Client: The target is an RrF2 family transcriptional regulator from uncultured Secundilactobacillus sp.: MLFINATNIGLHVMTYFVQQHQQSNVTIQTLASRFQVSPTYLAKILARLVKADLIVSVTGVNGGYRLSQAAETLTFTQVITALEGQPTFQDTLDDATSYCTIADTVLQAEAQMWQALSKKRLIDLNTI

The starting nanobody, numbered sequentially along its chain, is: EVQLVESGGGLVQAGGSLRLSCVASGIKRKPFVMAWYRQPPGNERDWVATIVIRSTDYADSVKGRFTVSRDNAKNTLYLQMNSLEPEDTATYYCWDEINRIWGQGTLVTVSS

Predicted starting complex, target first:
Amino acid sequence: MLFINATNIGLHVMTYFVQQHQQSNVTIQTLASRFQVSPTYLAKILARLVKADLIVSVTGVNGGYRLSQAAETLTFTQVITALEGQPTFQDTLDDATSYCTIADTVLQAEAQMWQALSKKRLIDLNTI
Amino acid sequence: EVQLVESGGGLVQAGGSLRLSCVASGIKRKPFVMAWYRQPPGNERDWVATIVIRSTDYADSVKGRFTVSRDNAKNTLYLQMNSLEPEDTATYYCWDEINRIWGQGTLVTVSS
């Protein structure tokens, strides 16, 4: 399962916010420069993170972006699903079907991935 | 707006059973990851169990005694608690990982 490039950028942006000791707003120009991406492309990523209520956009002279809620509840699953969308394998989630052992094996592995990512908080990452 | 309402808490003797329910309303994003946490009196909130689609995982302290399940038609998450011990006394909270919403909690008291 490969995630799109926007997801990698989103994870780095959210990790940056979690690792900030100051509660100041961060501008799109600062983020774009730090991650070496165009401000236009980054704006699309940030909009998705705002829509998912992971960050808030603040207007004005000291505006920018900051975390919407406490950093300690932010997980990999939240950021990844904000940018990738949610799993769409509902029609293959039939517990009663034994004929589709290949599909069931893949679904079990995917569910284990989401279990692990939901236990991985961004605040627990080392800065190195 | 997404809201979670827990119910089913109460007073039970050690060795007894309770079934907690968490009813979701106002769902914006499908809550494919849901969990139960508990907060013992005077302590931090501890993870109890998580359900992802149909996959379940449990804290070591509750394995074999607690079962998490869900009914998607009713938008309800359940926690079946068996062989209850006084150490299970806590306020139990439902957590919607995707929508980042806590329920209000339901108190479970296990007497010896």

Consultant: The structures, and every verdict on whether binding rises, falls or holds, are computed rather than measured.

Client: Does swapping binder Ser55 to Tyr and Trp95 to Phe make the modelled association less stable?

Consultant: Yes, it is predicted to become less stable, so the starting design remains the running best. In CDR2, Ser55 makes a backbone hydrogen bond to target Gln115, whereas Tyr lies against target Gln108, Ala111 and Gln112. In CDR3, Phe loses Trp95's contact with target Thr73. The binder shifts, and its Thr50 also loses a bond to Gln115.

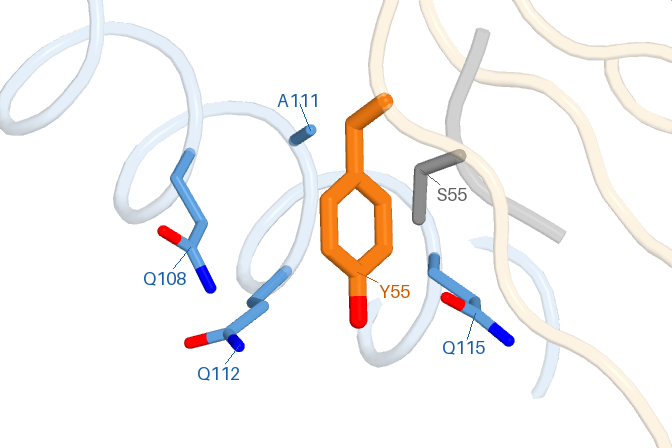
Ser55 to Tyr, with the old side chain gray, the new one orange, and target Gln108, Ala111, Gln112 and Gln115 blue. The close-ups each come from a single predicted structure, whose polar contacts are dashed; the discussion ignores those that don't recur across predictions.

Client: Tell me if Phe32 to Gln with Ile98 to Val compromises predicted binding.

Consultant: Yes, predicted binding is severely compromised, and neither swap is kept. Phe32 in CDR1 rests against target Thr81, Gln86, Pro87 and Trp114, while Ile98 in CDR3 only grazes the surface. The variant cannot be placed reliably, perhaps because this design depends on that aromatic packing.

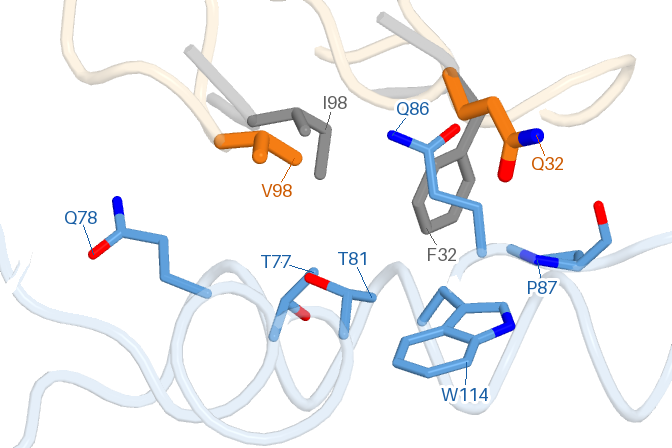
Phe32 to Gln and Ile98 to Val, overlaid on the earlier pose near target Thr81, Gln86, Pro87 and Trp114.

Client: Is Thr50 to Asp with Ile53 to Arg expected to be deleterious?

Consultant: No, it is predicted to be advantageous and becomes the running best. Both sit in CDR2. Asp50 keeps threonine's contacts with target Gln115, adding a hydrogen bond there and a salt bridge to target Lys119. Where Ile53 touched target Leu93, Arg lies along target Phe89 and Leu107, pairs with Asp104 and bonds to Gln108. Matching the target's charges probably helps, though neither swap can be credited alone.

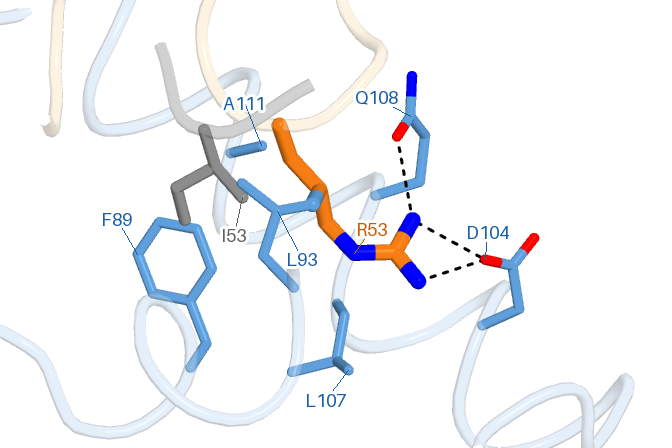
Ile53 to Arg among target Phe89, Leu93, Asp104, Leu107 and Gln108.

Client: Assume Arg54 to Asn and Asp57 to Gln are introduced. Is binding predicted to drop?

Consultant: Yes, it is predicted to drop, so both CDR2 charges stay. Asn54 gives up arginine's salt bridge to target Asp104 and finds no lasting partner. Gln57 trades the salt bridge to target Lys119 for hydrogen bonding and packing with Gln115. Neutral amides seem poor substitutes, even though binder Arg53 gains a bridge to target Glu110.

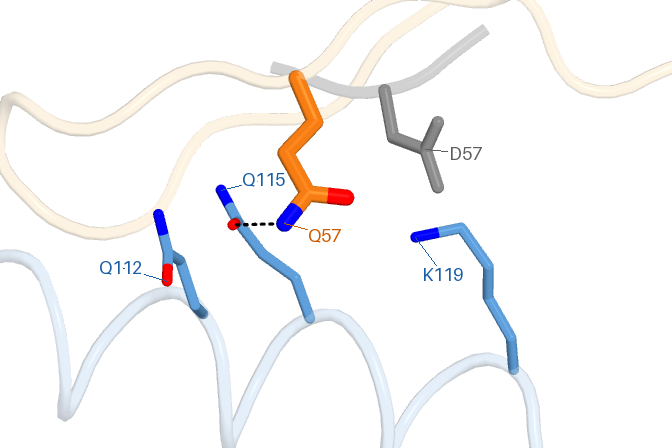
Asp57 to Gln beside target Gln112, Gln115 and Lys119.

Client: Is the variant with Val52 to Ile and Ile98 to Pro worse than the running best?

Consultant: Yes, its predicted binding is far worse. Ile52 keeps valine's contacts and adds target Trp114, while position 98 moves from target Thr81 to Gln86. Next door, binder Glu97 loses its hydrogen bonds to target Thr75 and Gln78. Proline's constrained backbone may distort CDR3, but this round does not separate the swaps.

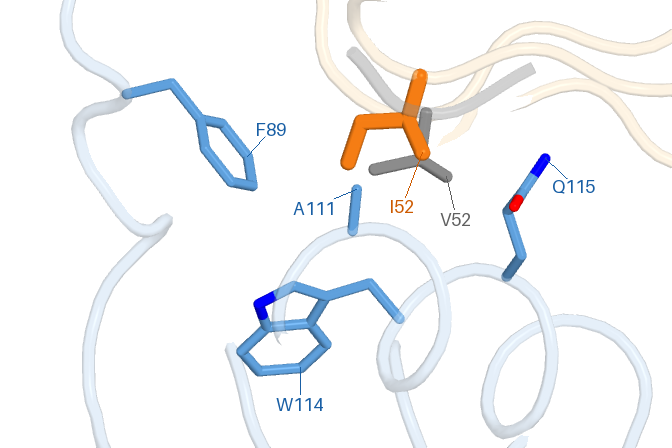
Val52 to Ile with target Phe89, Ala111, Trp114 and Gln115.

Client: Do Phe32 to Asn and Val52 to Leu make the modelled association less stable?

Consultant: No, predicted stability is about the same, and the running best is unchanged. Asn32 loses the ring's packing against target Pro87, Phe89 and Trp114. Leu52 exchanges target Phe89 for Trp114, and binder Val33 also reaches Trp114, which may compensate.

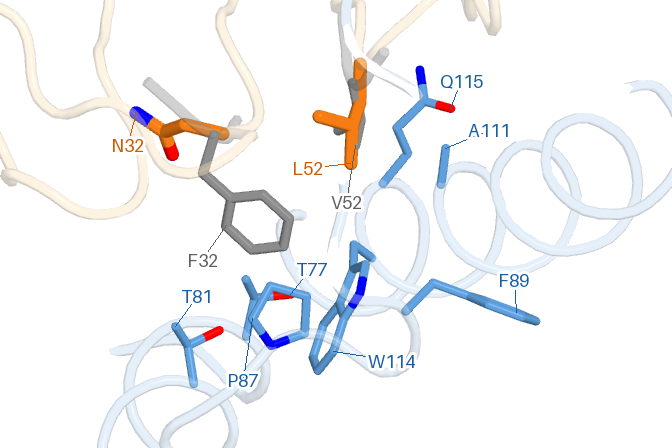
Val52 to Leu and Phe32 to Asn near target Pro87, Phe89, Ala111 and Trp114.

Client: Tell me if Phe32 to Gln with Ile98 to Val compromises predicted binding on this running best.

Consultant: It doesn't; it is predicted to strengthen it, and both are carried forward. Gln32 holds none of the ring's contacts, and Val98 touches target Thr81 as isoleucine did. Binder Pro31, however, now settles against target Thr81 and Trp114. The same pair fared very badly before Asp50 and Arg53 arrived, so their added contacts may free the design from relying on Phe32.

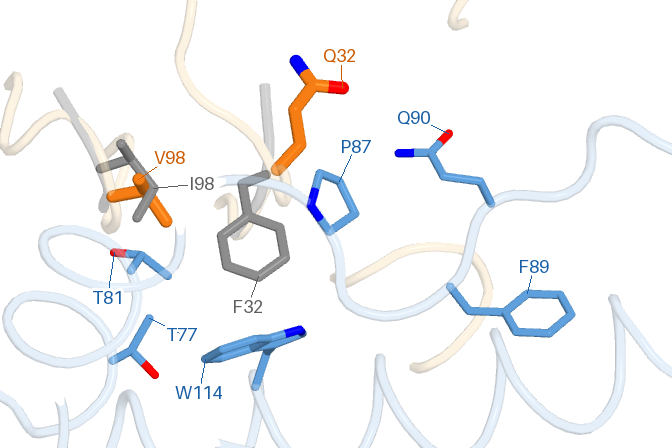
Phe32 to Gln and Ile98 to Val with target Thr81, Pro87, Phe89 and Trp114.

Client: Is Lys30 to Gln with Ser55 to Asp deleterious?

Consultant: Yes, it is predicted to be highly deleterious, with no dependable pose. Lys30 in CDR1 only brushes target Pro87, but Ser55 hydrogen-bonds to target Gln115 through both backbone and side chain. As in the tyrosine round, a small hydroxyl may fit there better than its replacement.

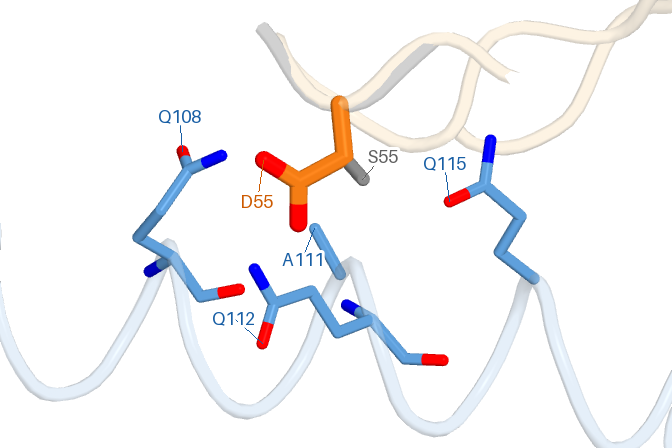
Ser55 to Asp, overlaid on the earlier pose near target Gln108, Gln112 and Gln115.

Client: Assume Asp50 to Thr and Glu97 to Leu go in. Is binding predicted to drop?

Consultant: Yes, it is predicted to drop sharply. Asp50 pairs with target Lys119, and Glu97 in CDR3 hydrogen-bonds to target Thr75 and Gln78. The new contacts are uncertain, but threonine cannot form that salt bridge, and leucine's side chain cannot accept hydrogen bonds.

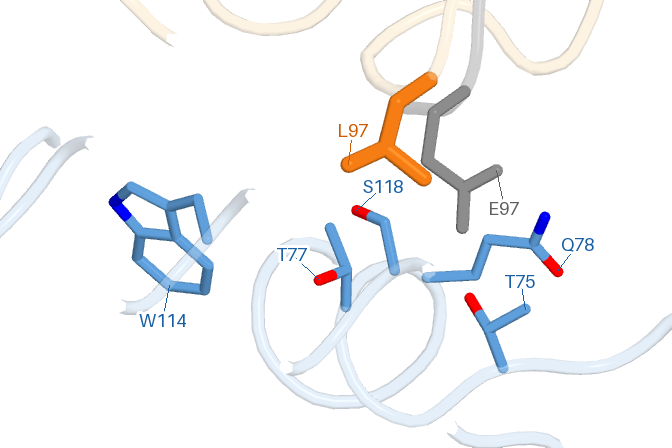
Glu97 to Leu, superimposed on the earlier pose beside target Thr75, Thr77, Gln78 and Ser118.

Client: Is the variant with Arg54 to His and Asp57 to Ser worse than the running best?

Consultant: Yes, far worse by prediction, and no convincing complex emerges. The swaps remove the side chains that bridge to target Asp104 and Lys119. Histidine is shorter than arginine and mostly uncharged, and serine is neutral, which again suggests that at least one of these charges matters.

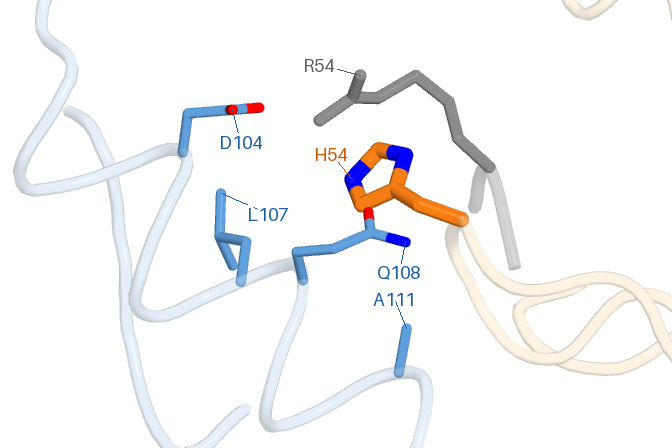
Arg54 to His, placed on the earlier pose near target Asp104, Leu107 and Gln108.

Client: Do Trp95 to Tyr and Arg100 to Asn make the modelled association less stable?

Consultant: Yes, the computed association is less stable. Tyr95 turns a glancing contact with target Gln78 into a hydrogen bond. But Arg100, also in CDR3, bonds to target Gln69, Thr73 and Gln78, and Asn retains only Gln69. It probably lacks the reach to span that polar patch.

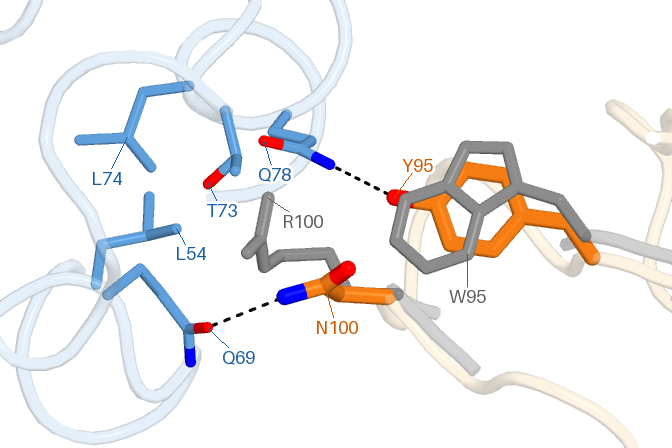
Arg100 to Asn and Trp95 to Tyr with target Gln69, Thr73 and Gln78.

Client: Tell me if Pro31 to Asn with Ile51 to Tyr compromises predicted binding.

Consultant: Yes, predicted binding suffers greatly, and the pose is unresolved. Replacing Pro31 may cost its nonpolar contact with target Thr81 and Trp114. Ile51 in CDR2 hardly meets target Gln115, so any harm from tyrosine could arise within the nanobody itself.

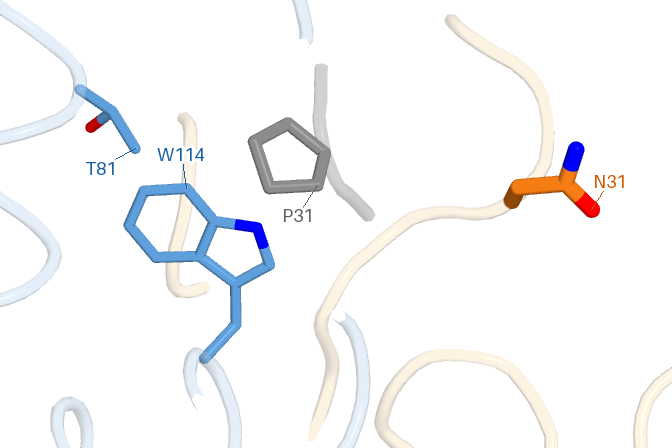
Pro31 to Asn, overlaid on the earlier pose beside target Thr81 and Trp114.

Client: Is Val52 to Ile with Arg54 to Asn deleterious?

Consultant: Yes, strongly so in the prediction, which leaves the binder's position uncertain. Val52 sits against target Ala111 and Gln115, and Arg54 pairs with target Asp104. Lost charge or added bulk could be responsible; each swap has appeared in another losing pair, but never alone.

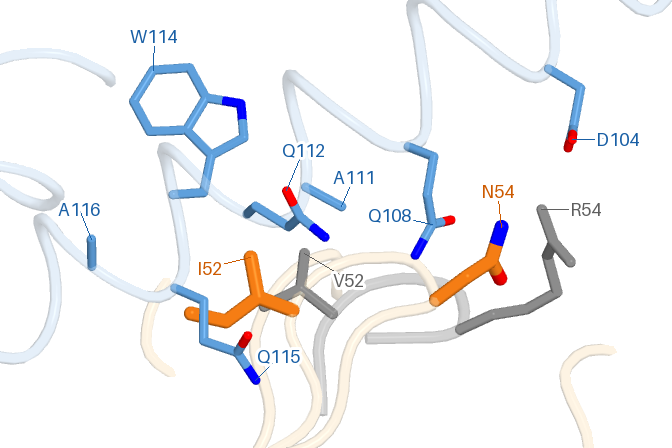
Val52 to Ile and Arg54 to Asn, set on the earlier pose near target Asp104, Ala111 and Gln115.

Client: Assume Thr56 to Ile and Arg100 to Tyr are introduced. Is binding predicted to drop?

Consultant: Yes, a steep drop is predicted, without a trustworthy pose. Thr56 in CDR2 only skims target Gln115. The likelier cause is losing Arg100, since a stiff ring with one hydroxyl would struggle to reproduce its bonds to target Gln69, Thr73 and Gln78.

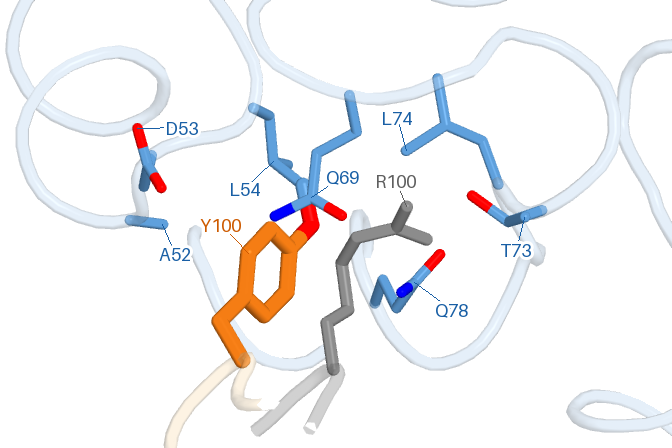
Arg100 to Tyr near target Gln69, Thr73, Leu74 and Gln78.

Client: Is the variant with Arg29 to Phe and Val33 to Ile worse than the running best?

Consultant: No, it is predicted to bind better, and both CDR1 swaps are kept. Val33 scarcely reaches target Trp114, whereas the larger Ile nestles against it and Pro87. Binder Lys30 and Gln32 gain backbone bonds to target Gln86, although binder Pro31 loses its packing. Filling that nonpolar patch plausibly helps. Arg29 was marginal and Phe29 has no persistent partner, so contacts don't explain any contribution from that swap.

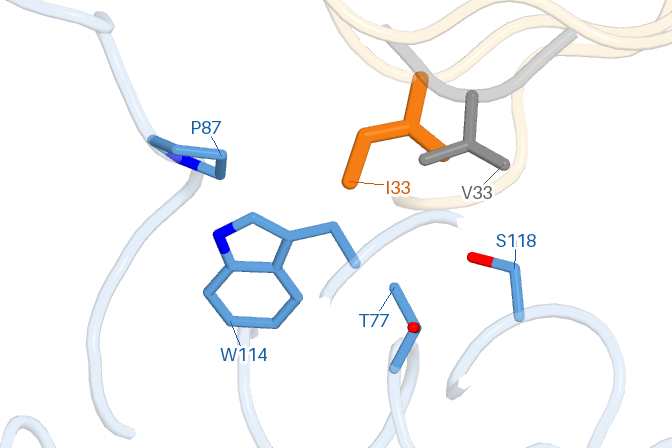
Val33 to Ile with target Thr77, Pro87, Trp114 and Ser118.

Client: Do Ile33 to Pro and Asp57 to Tyr make the modelled association less stable?

Consultant: Yes, much less stable by prediction, with no reliable arrangement. Proline may disturb the backbone where Ile33 meets target Pro87 and Trp114, and tyrosine cannot replace Asp57's salt bridge to target Lys119.

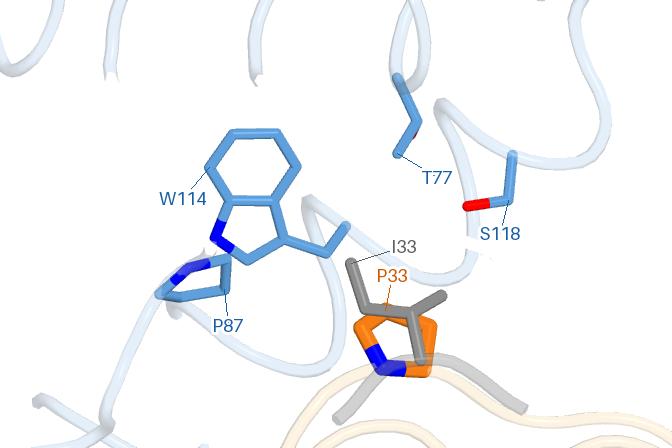
Ile33 to Pro, superimposed on the earlier pose near target Pro87 and Trp114.

Client: Tell me if Pro31 to Gly with Asp50 to Tyr compromises predicted binding.

Consultant: Yes, predicted binding is badly compromised. Position 31 only grazes target Gln86 either way. Tyr50 leans on target Ser118 and Lys119 and bonds to Ser118's backbone, but forfeits aspartate's salt bridge and its bond to Gln115. Binder Lys30 and Ser55 lose backbone bonds too. Bulk seems no substitute for charge here, and glycine may also loosen CDR1.

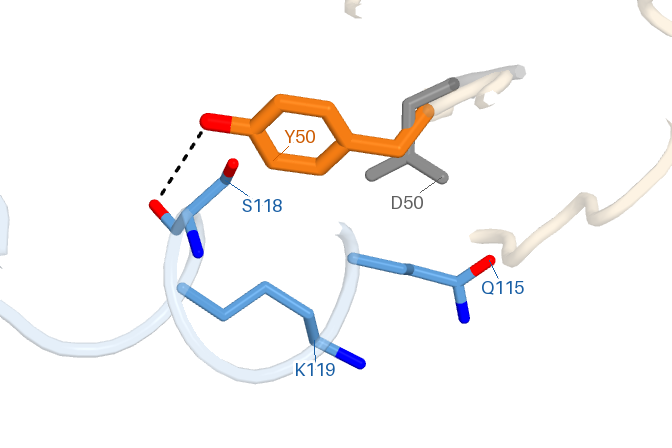
Asp50 to Tyr beside target Gln115, Ser118 and Lys119.

Client: Is Glu97 to Asp with Val98 to Ile deleterious?

Consultant: Yes, it is predicted to be very deleterious. Asp97 keeps the charge but loses the hydrogen bonds to target Thr75 and Gln78, apparently falling short. Ile98 keeps valine's contact with target Gln86 but loses Thr81, and CDR1's backbone bonds to Gln86 disappear.

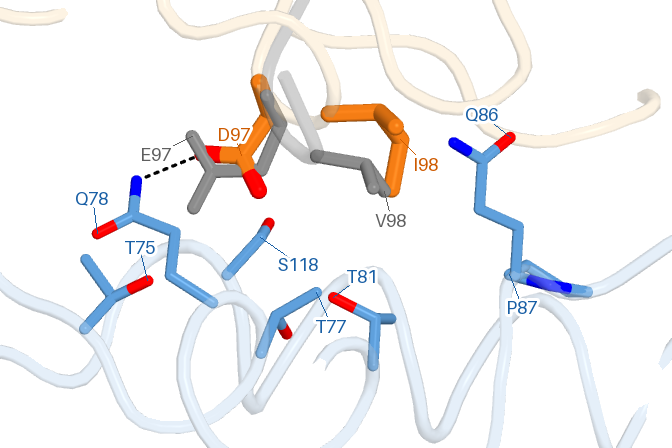
Glu97 to Asp and Val98 to Ile with target Thr75, Gln78, Thr81 and Gln86.

Client: Which design comes out best overall?

Consultant: It combines Arg29 to Phe, Phe32 to Gln, Val33 to Ile, Thr50 to Asp, Ile53 to Arg and Ile98 to Val. It is predicted to bind far better than the start, with a confidently modelled interface: EVQLVESGGGLVQAGGSLRLSCVASGIKFKPQIMAWYRQPPGNERDWVADIVRRSTDYADSVKGRFTVSRDNAKNTLYLQMNSLEPEDTATYYCWDEVNRIWGQGTLVTVSS

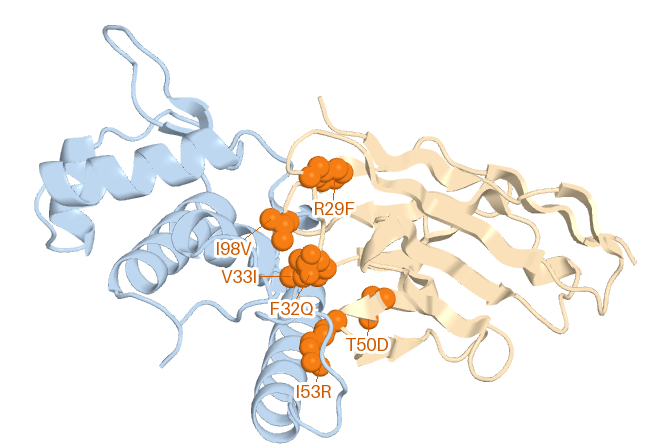
The whole final complex, with the target pale blue, the binder pale orange and side chains that differ from the start as orange spheres.

Client: What does this target want from a binder?

Consultant: The predictions favor complementary charges in CDR2: Arg53 and Arg54 facing target Asp104, and Asp50 and Asp57 facing target Lys119. Between them, target Gln115 is met by the binder's small, polar Ser55 and aliphatic Val52.

In CDR3, they favor long polar side chains, with Glu97 reaching target Thr75 and Gln78, and Arg100 spanning target Gln69, Thr73 and Gln78. Modest nonpolar residues supply packing, Ile33 against target Pro87 and Trp114, and Val98 against target Thr81. A ring at binder position 32 appears dispensable once Asp50 and Arg53 are present.

They disfavor neutralizing those salt bridges, shortening binder residues 97 or 100, enlarging 55, or putting proline at 33 or 98. Because the swaps come in pairs, each single-position preference is an inference, and it may change with the surrounding sequence.